# Reading a nanobody interface, trial by trial

The target is an HTH cro/C1-type domain-containing protein from Bacilli.

Target sequence: MSPIDLHNIGRKIKEARLGNKKTQQQIADECGISKSMLSKIENGQTSSAVATLSKISEALEVPLAWVLDDHPETDIVMLPKAERQFTVGNESMGYSYELLANRSKFSSIEPTIVHVTPKDDNLRHEPYTHSQEEFIYILDGSIYLLYDEERHFMEAGDSAYFKGTKPHLFVPVENKEAKVLTIFIS

Starting nanobody, numbered sequentially along the chain: QVQLQESGGGLVQAGGSLRLSCAASGSIYRFIAVGWYRQAPGKQRELVAHSIGNGITKYADSVKGRFTISRDNAKNTVYLQMNSLKPEDTAVYYCNALIQIRGDEYGDYWGQGTQVTVSS

Backbone model:
Amino acid sequence: MSPIDLHNIGRKIKEARLGNKKTQQQIADECGISKSMLSKIENGQTSSAVATLSKISEALEVPLAWVLDDHPETDIVMLPKAERQFTVGNESMGYSYELLANRSKFSSIEPTIVHVTPKDDNLRHEPYTHSQEEFIYILDGSIYLLYDEERHFMEAGDSAYFKGTKPHLFVPVENKEAKVLTIFIS
Amino acid sequence: QVQLQESGGGLVQAGGSLRLSCAASGSIYRFIAVGWYRQAPGKQRELVAHSIGNGITKYADSVKGRFTISRDNAKNTVYLQMNSLKPEDTAVYYCNALIQIRGDEYGDYWGQGTQVTVSS
């Protein structure tokens, strides 16, 4: 029997709640738990009794079995280069990127190629944070990695691994483009 | 910025069928939840169908058995197949998507709507 993955369970609960357009307070009230407890459950920070997860799944109108299921449908996911989607960054992220894998098949990693382009207004956005750890590898060009207010020069072939909870940002060098493989690790 | 664009609406005779499409563009890692809502004149916007995760669907009682929501994640497109249409299905239909942008960031986006008119 595989160990229970609290982060995957929490992620599914959060995503189901957001999909049902409910607040943490609304679901917590329906389940007779505090908002703080639901937040910890969603972030994978605490285990909860099966009875509690059952109440949450009922409130979210998803099967408890779906909440607990952490097995992928397939053992391999392939994405040929020709089928990649190039995506322009949004206002909150400030990056343009290409998805390298469908996250629904591998819940623990999120691989992308980030395109660092000097003329993109989004590249001058503020540093951001996320809960995942992050691995990067410079595929082409050079960047400055701004990490926790420190500037680190990186060129093609260099890599870094860091906690995403510290503010960070990729900055172009000499007004030139760069490509960075990034992997978010949950 | 993520944008949703509906298509496939129009005028149809009662008993007919339409397939609505909703194409998403912008910074999209994956669809978390997708939905179709509708609003008839003078009424509140109501849920028609939504899908959460891989295959958890919910339909309004008035459309159950007649409408089918689906998605094509490779094309970032959401569909609503509407069969056995009735005059009371006449409304503006809105696409909604909860989308994972990247990492912990989620966005809840709405299309502009497409008119469906079912004549008797």
């Amino acid at each position: 029997m595989s160990p229970i993955d609290l982060h995957n369970i929490g992620r599914k609960i959060k995503e189901a709640r957001l999909g049902n357009k409910k607040t943490q307070q609304q679901i917590a009230d329906e389940c007779g738990i505090s908002k703080s407890m639901l937040s910890k459950i969603e972030n994978g920070q605490t285990s909860s009794a099966v009875a509690t997860l059952s109440k949450i799944s009922e409130a979210l109108e998803v099967p408890l079995a779906w909440v607990l299921d952490d097995h992928p449908e397939t053992d391999i996911v392939m994405l040929p280069k020709a089928e990649r989607q190039f995506t322009v960054g949004n206002e909150s992220m400030g990056y343009s990127y290409e998805l390298l894998a469908n996250r629904s098949k591998f819940s623990s990693i999120e691989p992308t190629i980030v395109h660092v382009t000097p003329k993109d207004d989004n590249l001058r956005h503020e540093p951001y944070t996320h809960s995942q750890e992050e691995f990067i590898y410079i595929l082409d060009g050079s960047i400055y990695l701004l990490y926790d207010e420190e500037r680190h020069f990186m060129e093609a072939g260099d890599s870094a691994y860091f906690k995403g909870t510290k503010p960070h940002l990729f900055v172009p060098v000499e007004n030139k483009e760069a490509k960075v493989l990034t992997i978010f690790i949950s | 910025q993520v944008q949703l664009q509906e298509s496939g609406g129009g005028l149809v005779q009662a008993g007919g069928s339409l397939r609505l499409s909703c194409a998403a563009s912008g910074s999209i890692y994956r669809f978390i939840a997708v939905g179709w809502y509708r609003q008839a004149p003078g009424k509140q916007r109501e849920l028609v169908a939504h899908s959460i995760g891989n295959g958890i669907t919910k339909y309004a009682d008035s459309v159950k058995g007649r409408f089918t929501i689906s998605r094509d994640n490779a094309k970032n497109t959401v569909y609503l197949q509407m069969n056995s249409l009735k005059p009371e299905d006449t409304a503006v239909y809105y696409c909604n998507a909860l989308i994972q942008i990247r990492g912990d960031e989620y966005g809840d986006y709405w299309g502009q709507g497409t008119q469906v008119t079912v004549s008797s």

The structures are computed, and every effect on binding is a prediction from a modelled interface, not a measurement.

## CDR1, CDR2 and the target's helices

Does p.Gly26Arg/p.Asp108Tyr cost any predicted binding against the starting design, our first baseline? The binder's Gly26, in CDR1, grazes target Thr87, and its Asp108, in CDR3, forms a salt bridge with target Lys21.

Yes, predicted binding falls sharply, and the variant cannot be placed reliably on the target. Tyrosine has no charge to offer the lysine, a plausible cause, though the bulky new arginine may contribute.

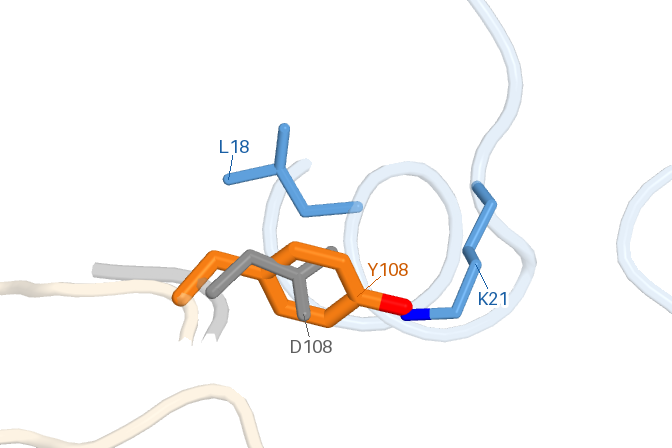
The p.Asp108Tyr change on the earlier pose near target Leu18 and Lys21, with the old side chain gray, the new one orange and target residues blue. Only one of the repeated predictions is pictured each time, with dashes for its possible hydrogen bonds; the text counts only contacts that most of the models share.

Is p.Tyr29Arg/p.Ile52Gly better, worse or a tie? Tyr29, in CDR1, lies against target Leu99, Arg103 and Glu110 and hydrogen-bonds to that arginine's backbone. Ile52, in CDR2, rests on target Ala16.

Worse, by prediction. Neither new residue keeps a consistent contact, the pose shifts, and binder Ile56 leaves target Val62 and Trp66. Both changes give up hydrophobic surface, which probably loosens the fit.

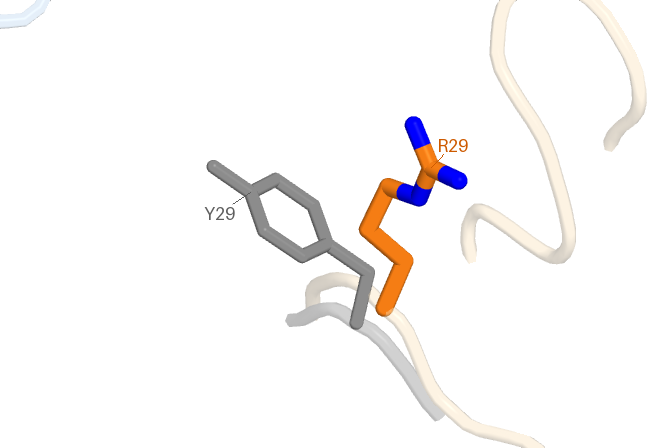
The p.Tyr29Arg change with the old binder laid onto the new pose, and no target residue near enough to draw.

What happens to predicted binding with p.Ile56Asn/p.Asp108Thr? Ile56, in CDR2, sits on target Val62, Pro63 and Trp66, while Asp108 pairs with target Lys21.

It likely goes far down, and no dependable pose emerges. Polar asparagine seems ill suited to a hydrophobic patch, and threonine cannot form a salt bridge. Either could be responsible.

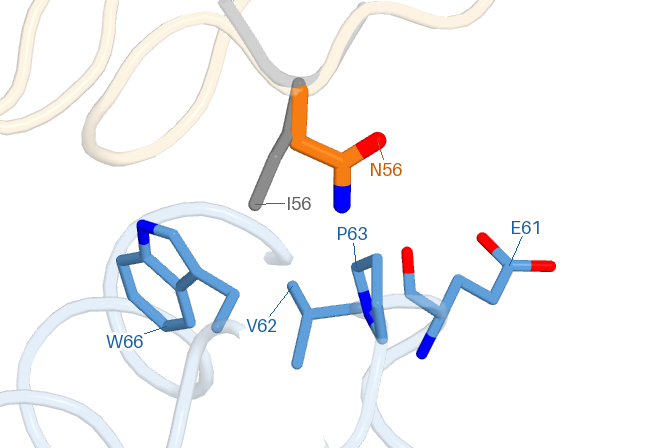
The p.Ile56Asn change on the earlier pose, beside target Glu61, Val62, Pro63 and Trp66.

## CDR3 and the target's strands

Is p.Arg102Gly/p.Gly103Arg predicted to bind more tightly than the baseline? In CDR3, Arg102 lies against target Tyr97 and Phe184, and the backbone of Gly103 hydrogen-bonds to target Glu110.

No, predicted binding is essentially unchanged. The pose moves, neither new residue holds a lasting contact, and binder Tyr29 slips off target Leu99 and Glu110. The contacts do not explain why these losses are tolerated.

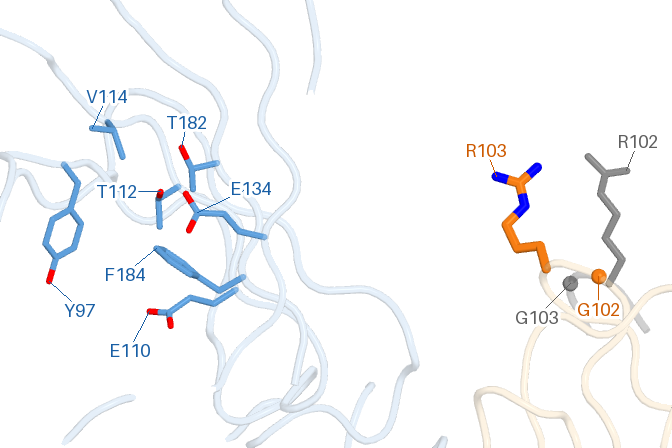
The p.Arg102Gly/p.Gly103Arg changes, with target Tyr97, Glu110, Glu134 and Phe184.

Is p.Arg102Leu/p.Tyr106Arg expected to be a stronger binder than the baseline? Arg102 touches target Tyr97 and Phe184, and Tyr106, also in CDR3, both rests on and hydrogen-bonds to target Glu15.

No, it is predicted to be equivalent. Leu102 keeps the same aromatic partners, suggesting that charge matters little there in this pose. Arg106 forms a salt bridge with target Glu15 but approaches the positive target Lys14, so attraction and repulsion may cancel.

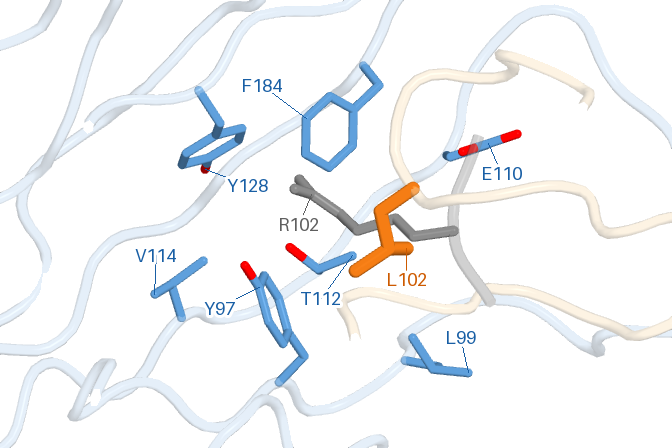
The p.Arg102Leu change, with target Tyr97, Thr112, Val114 and Phe184.

Does p.Ile32Leu/p.Gly103Arg cost any modelled binding? Ile32, in CDR1, leans on target Glu15, and Gly103 makes its backbone hydrogen bond to target Glu110.

Yes, the prediction is a loss. Leu32 still meets Glu15, but the pose shifts and the binder's new Arg103 lands on target Pro80. Binder Asp104 ends up near the like-charged target Glu83. A long side chain may displace CDR3, although the previous trial with this arginine ties, so it may not act alone.

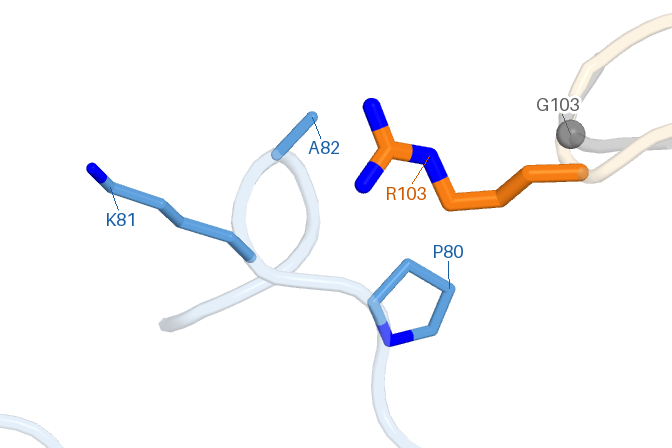
The p.Gly103Arg change with the old binder laid onto the new pose, near target Pro80, Lys81 and Ala82.

Is p.Lys58Leu/p.Arg102Leu better, worse or a tie? Lys58, in CDR2, forms a salt bridge with target Glu61, and Arg102 rests on target Tyr97 and Phe184.

A predicted tie. Leu58 still touches Glu61, while Leu102 keeps both aromatic partners and adds target Thr112. The salt bridge appears dispensable, unless the extra packing offsets its loss.

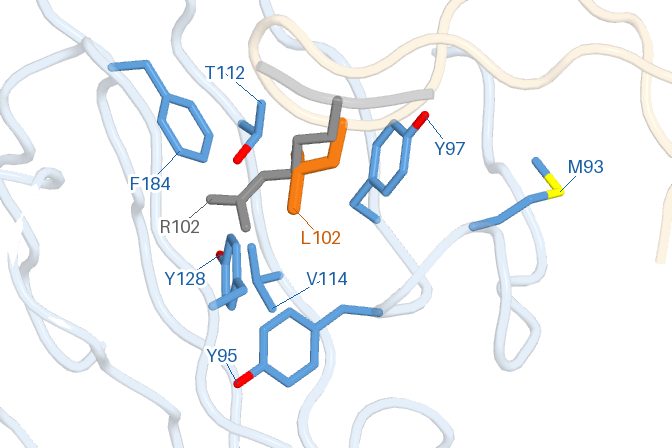
The p.Arg102Leu change among target Tyr95, Tyr97, Thr112 and Phe184.

What happens to computed binding with p.Gln100Asn/p.Ile101Lys? In CDR3, Gln100 hydrogen-bonds to target Arg103. Ile101 contacts target Met93 and makes a backbone hydrogen bond to target Tyr97.

It likely stays put. The shorter Asn100 still reaches the arginine, while Lys101 only brushes Tyr97. The isoleucine's contacts seem to contribute little in this pose.

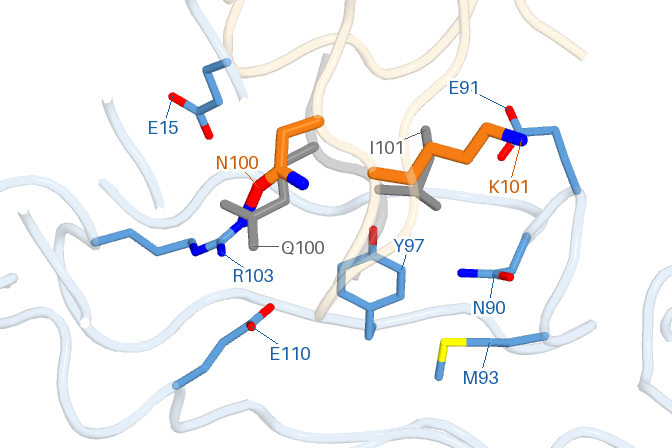
The p.Gln100Asn/p.Ile101Lys changes, with target Met93, Tyr97, Arg103 and Glu110.

## CDR1, CDR3 and the target's loops

Is p.Ser27Asn/p.Asp104Asn predicted to bind more tightly than the baseline? Ser27, in CDR1, touches target Thr87, and Asp104, in CDR3, hydrogen-bonds to target Ser131 and Gln132.

No, modelled binding is about the same. In a shifted pose, Asn27 has no regular partner and Asn104 meets target Glu83. Removing a negative charge may make that neighbour easier to tolerate.

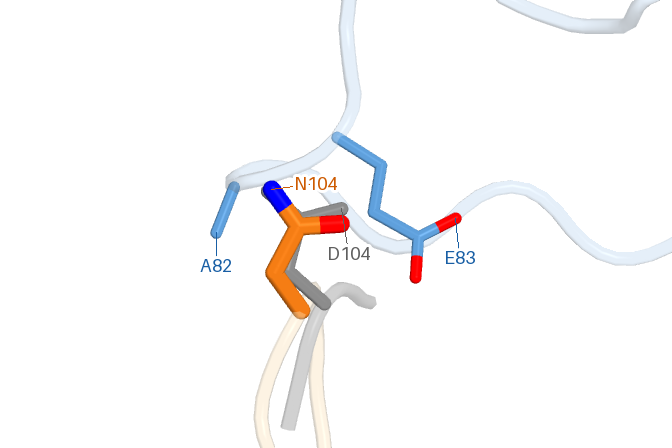
The p.Asp104Asn change with the old binder laid onto the new pose, near target Ala82 and Glu83.

Is p.Tyr29Arg/p.Glu105Pro expected to be a stronger binder? Tyr29 sits among target Leu99, Arg103 and Glu110, while Glu105, in CDR3, just skims target Ser92 and Met93.

No, it is predicted to be far weaker, with no trustworthy placement. This trial and the earlier one with Arg29 both fare poorly, perhaps because it brings positive charge toward target Arg103 and the hydrophobic Leu99. Proline may also distort CDR3 by restricting its backbone.

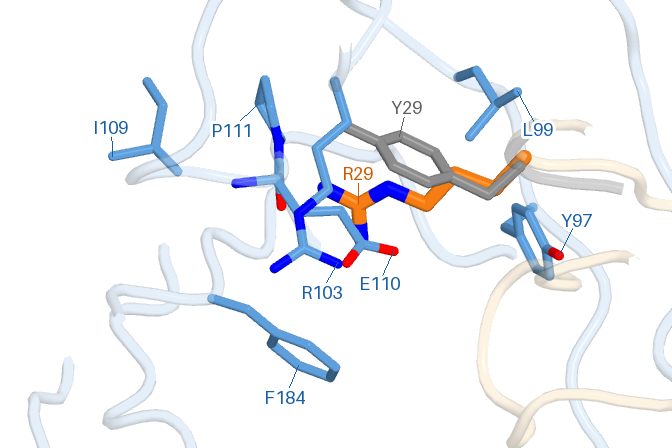
The p.Tyr29Arg change on the earlier pose, with target Tyr97, Leu99, Arg103 and Glu110.

Does p.Tyr106Phe/p.Asp108Gly cost any predicted binding? Tyr106 hydrogen-bonds to target Glu15, and Asp108 pairs with target Lys21.

Yes, the predicted loss is large, and the pose is uncertain. Phenylalanine lacks the hydroxyl and glycine the charge, so neither side-chain bond can form. Asp108 is replaced in several such collapses, making it a strong suspect, though it never changes alone.

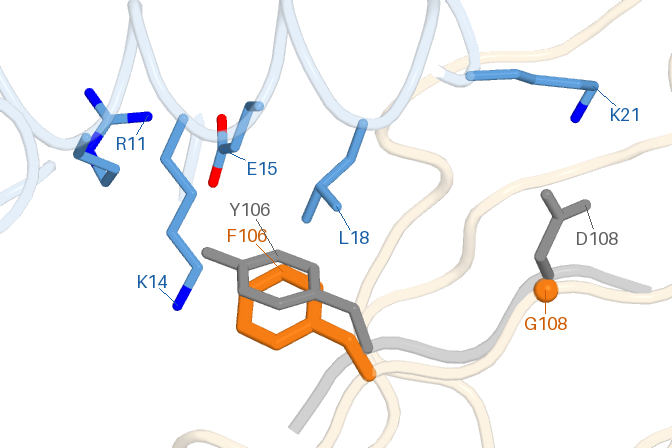
The p.Tyr106Phe/p.Asp108Gly changes on the earlier pose, with target Lys14, Glu15, Leu18 and Lys21.

Is p.Tyr29Met/p.Arg30Phe better, worse or a tie? Tyr29 contacts target Leu99, Arg103 and Glu110. Its CDR1 neighbour Arg30 forms a salt bridge with target Glu15 but lies near target Arg11 and Arg103.

Better, by prediction, and both changes enter the baseline. The pose shifts, placing Met29 against target Tyr97, Leu99, Glu110 and Phe184, and Phe30 against Leu99 and Arg103. Binder Gln100 gains a hydrogen bond to target Glu110 as other CDR3 bonds are lost. Hydrophobic packing and relief of charge repulsion are plausible reasons, but neither change can be credited separately.

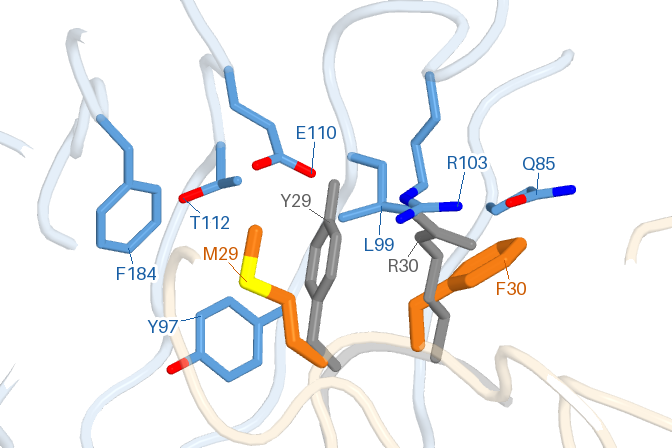
The p.Tyr29Met/p.Arg30Phe changes with the old binder laid onto the new pose, among target Tyr97, Leu99, Arg103, Glu110 and Phe184.

What happens to predicted binding when this new baseline receives p.Ile28Leu/p.Asp108Thr? The backbone of Ile28, in CDR1, hydrogen-bonds to target Thr87, and Asp108 still pairs with target Lys21.

It likely goes down. Thr108 scarcely reaches the lysine, and Leu28 moves to target Gln85 and Phe86. The shift takes binder Met29 off target Tyr97, Leu99 and Glu110. The missing salt bridge and the displaced CDR1 may both matter.

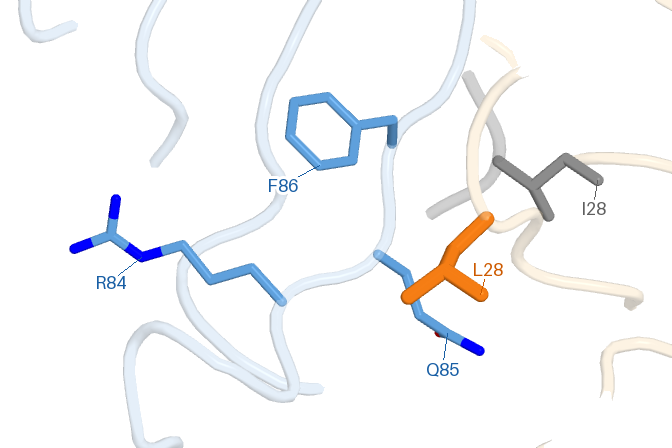
The p.Ile28Leu change with the old binder laid onto the new pose, near target Arg84, Gln85 and Phe86.

## The CDR3 tip and its surroundings

Is p.Ile101Leu/p.Glu105Gln predicted to bind more tightly than the baseline? Ile101 now rests on target Tyr128, while Glu105 makes only glancing contact with target Tyr128, Thr129 and His130.

Yes, it is predicted to bind more tightly, and both changes are carried forward. Leu101 makes a backbone hydrogen bond to target Tyr97. Gln105 settles against target Tyr128 and Thr129 and hydrogen-bonds to the latter's backbone. A neutral amide can donate a hydrogen bond and is easier to bury than a carboxylate, which may help, though leucine could share the credit.

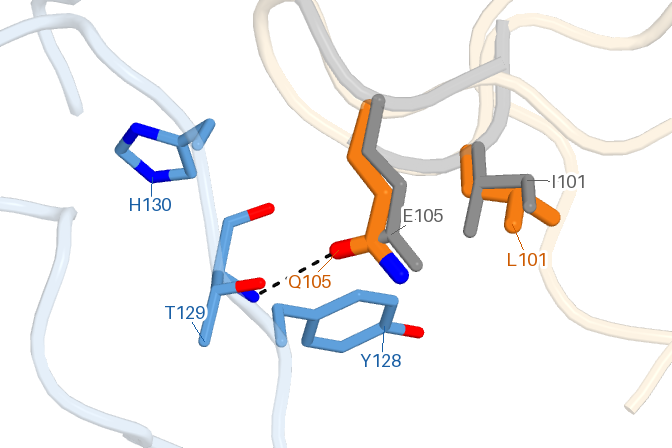
The p.Ile101Leu/p.Glu105Gln changes, with target Tyr128, Thr129 and His130.

Is p.Ile56Tyr/p.Tyr106Pro expected to be stronger than this updated baseline? Ile56 covers target Val62, Pro63 and Trp66. Tyr106 lies along target Lys14, Glu15 and Leu18, hydrogen-bonding to Glu15.

No, it is predicted to be much weaker, and the pose shifts. Tyr56 keeps the hydrophobic contacts and adds a hydrogen bond to the backbone of target Glu61, whereas Pro106 loses hold of the helix. Proline therefore looks the likelier cause, although the bulkier Tyr56 is not cleared.

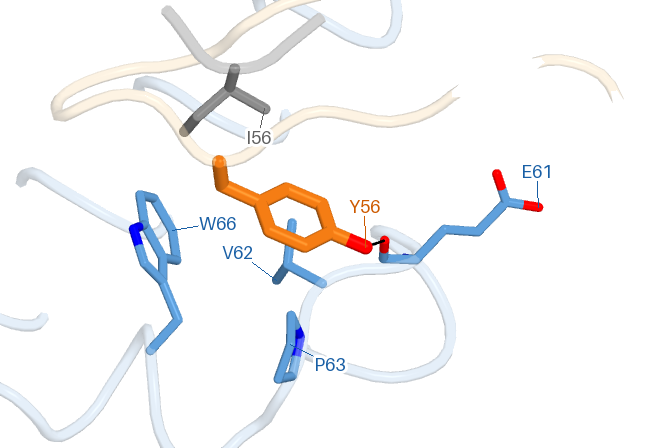
The p.Ile56Tyr change, with target Glu61, Val62, Pro63 and Trp66.

Does p.Ile28Val/p.Gly103Arg cost any modelled binding? Ile28 now grazes target Tyr97, and Gly103 sits lightly against target Glu110, Gln132 and Phe184.

Yes, predicted binding drops steeply. Val28 has no stable contact. The binder's Arg103 hydrogen-bonds to target Ser186 and the backbone of Ser107, but the pose moves and binder Met29 leaves target Tyr97 and Leu99. Every trial with this arginine shifts the pose, suggesting that it does not fit where glycine sits.

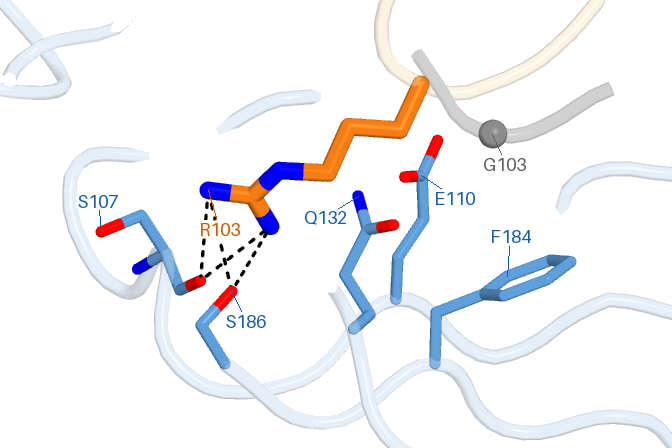
The p.Gly103Arg change, with target Ser107, Glu110, Gln132, Phe184 and Ser186.

Is p.Gln100Glu/p.Arg102Leu better, worse or a tie? Gln100 hydrogen-bonds to target Arg103 and Glu110. Arg102 now nestles among target Tyr95, Tyr128, His130, Phe170 and Phe184, with a hydrogen bond to Tyr97 and a salt bridge to Glu134.

Worse, by prediction, with a shifted pose. Glu100 gains a salt bridge to target Arg103 but faces the like charges of target Glu15 and Glu110. Leu102 touches target Tyr97, Thr112 and Phe184 without replacing the arginine's polar bonds. Leucine is tolerated in earlier trials, so either the arginine matters more in its new setting or the glutamate drives the loss.

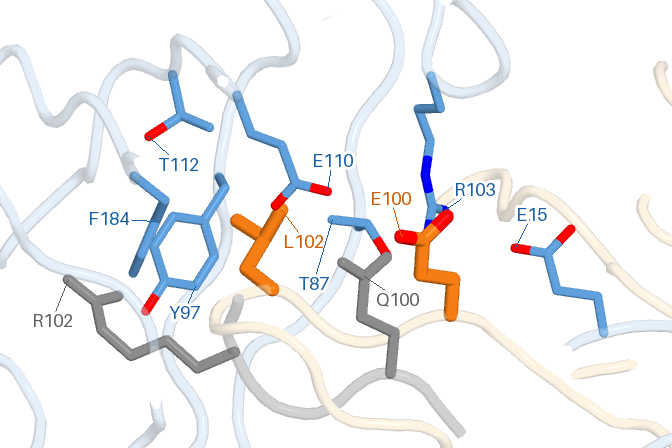
The p.Gln100Glu/p.Arg102Leu changes, with target Glu15, Tyr97, Arg103, Glu110 and Phe184.

## What this target wants from a binder

The best design carries p.Tyr29Met/p.Arg30Phe/p.Ile101Leu/p.Glu105Gln. It is predicted to bind far better than the start, with moderate confidence in its modelled interface.

Final sequence: QVQLQESGGGLVQAGGSLRLSCAASGSIMFFIAVGWYRQAPGKQRELVAHSIGNGITKYADSVKGRFTISRDNAKNTVYLQMNSLKPEDTAVYYCNALIQLRGDQYGDYWGQGTQVTVSS

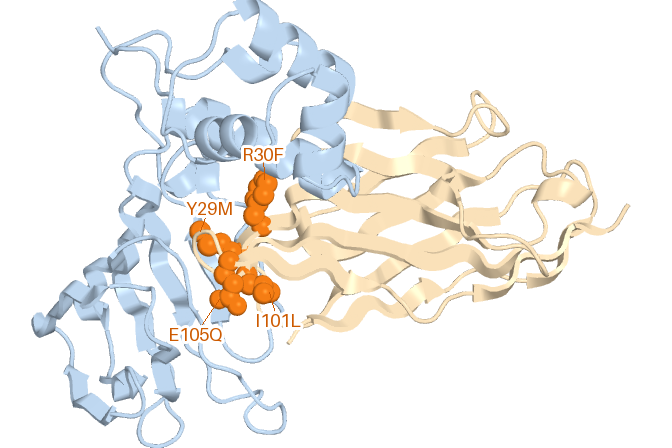
The final complex, with the target pale blue, the binder pale orange and the side chains that differ from the start as orange spheres.

Because every trial pairs changes, preferences at single positions are inferences. On the target's strands, the predictions favor hydrophobic residues at binder positions 29 and 30, covering the area around target Tyr97, Leu99 and Phe184. In CDR3, they favor a neutral amide at 100 between target Arg103 and Glu110, leucine at 101 together with glutamine at 105, and a small glycine at 103. In the final pose, they also favor keeping arginine at 102, where it reaches target Glu134 through aromatic surroundings.

On the helical side, the predictions favor an acidic residue at binder position 108 for target Lys21, a side chain at 106 that can bond to target Glu15, and hydrophobic packing from Ile52 and Ile56 on target Ala16 and Trp66, respectively. They weigh against arginine at binder positions 29 and 103, proline at 105 or 106, and glutamate at 100. A new hydrogen bond or salt bridge does not appear to pay when it comes with like-charged neighbours or pulls CDR1 off the target's strands.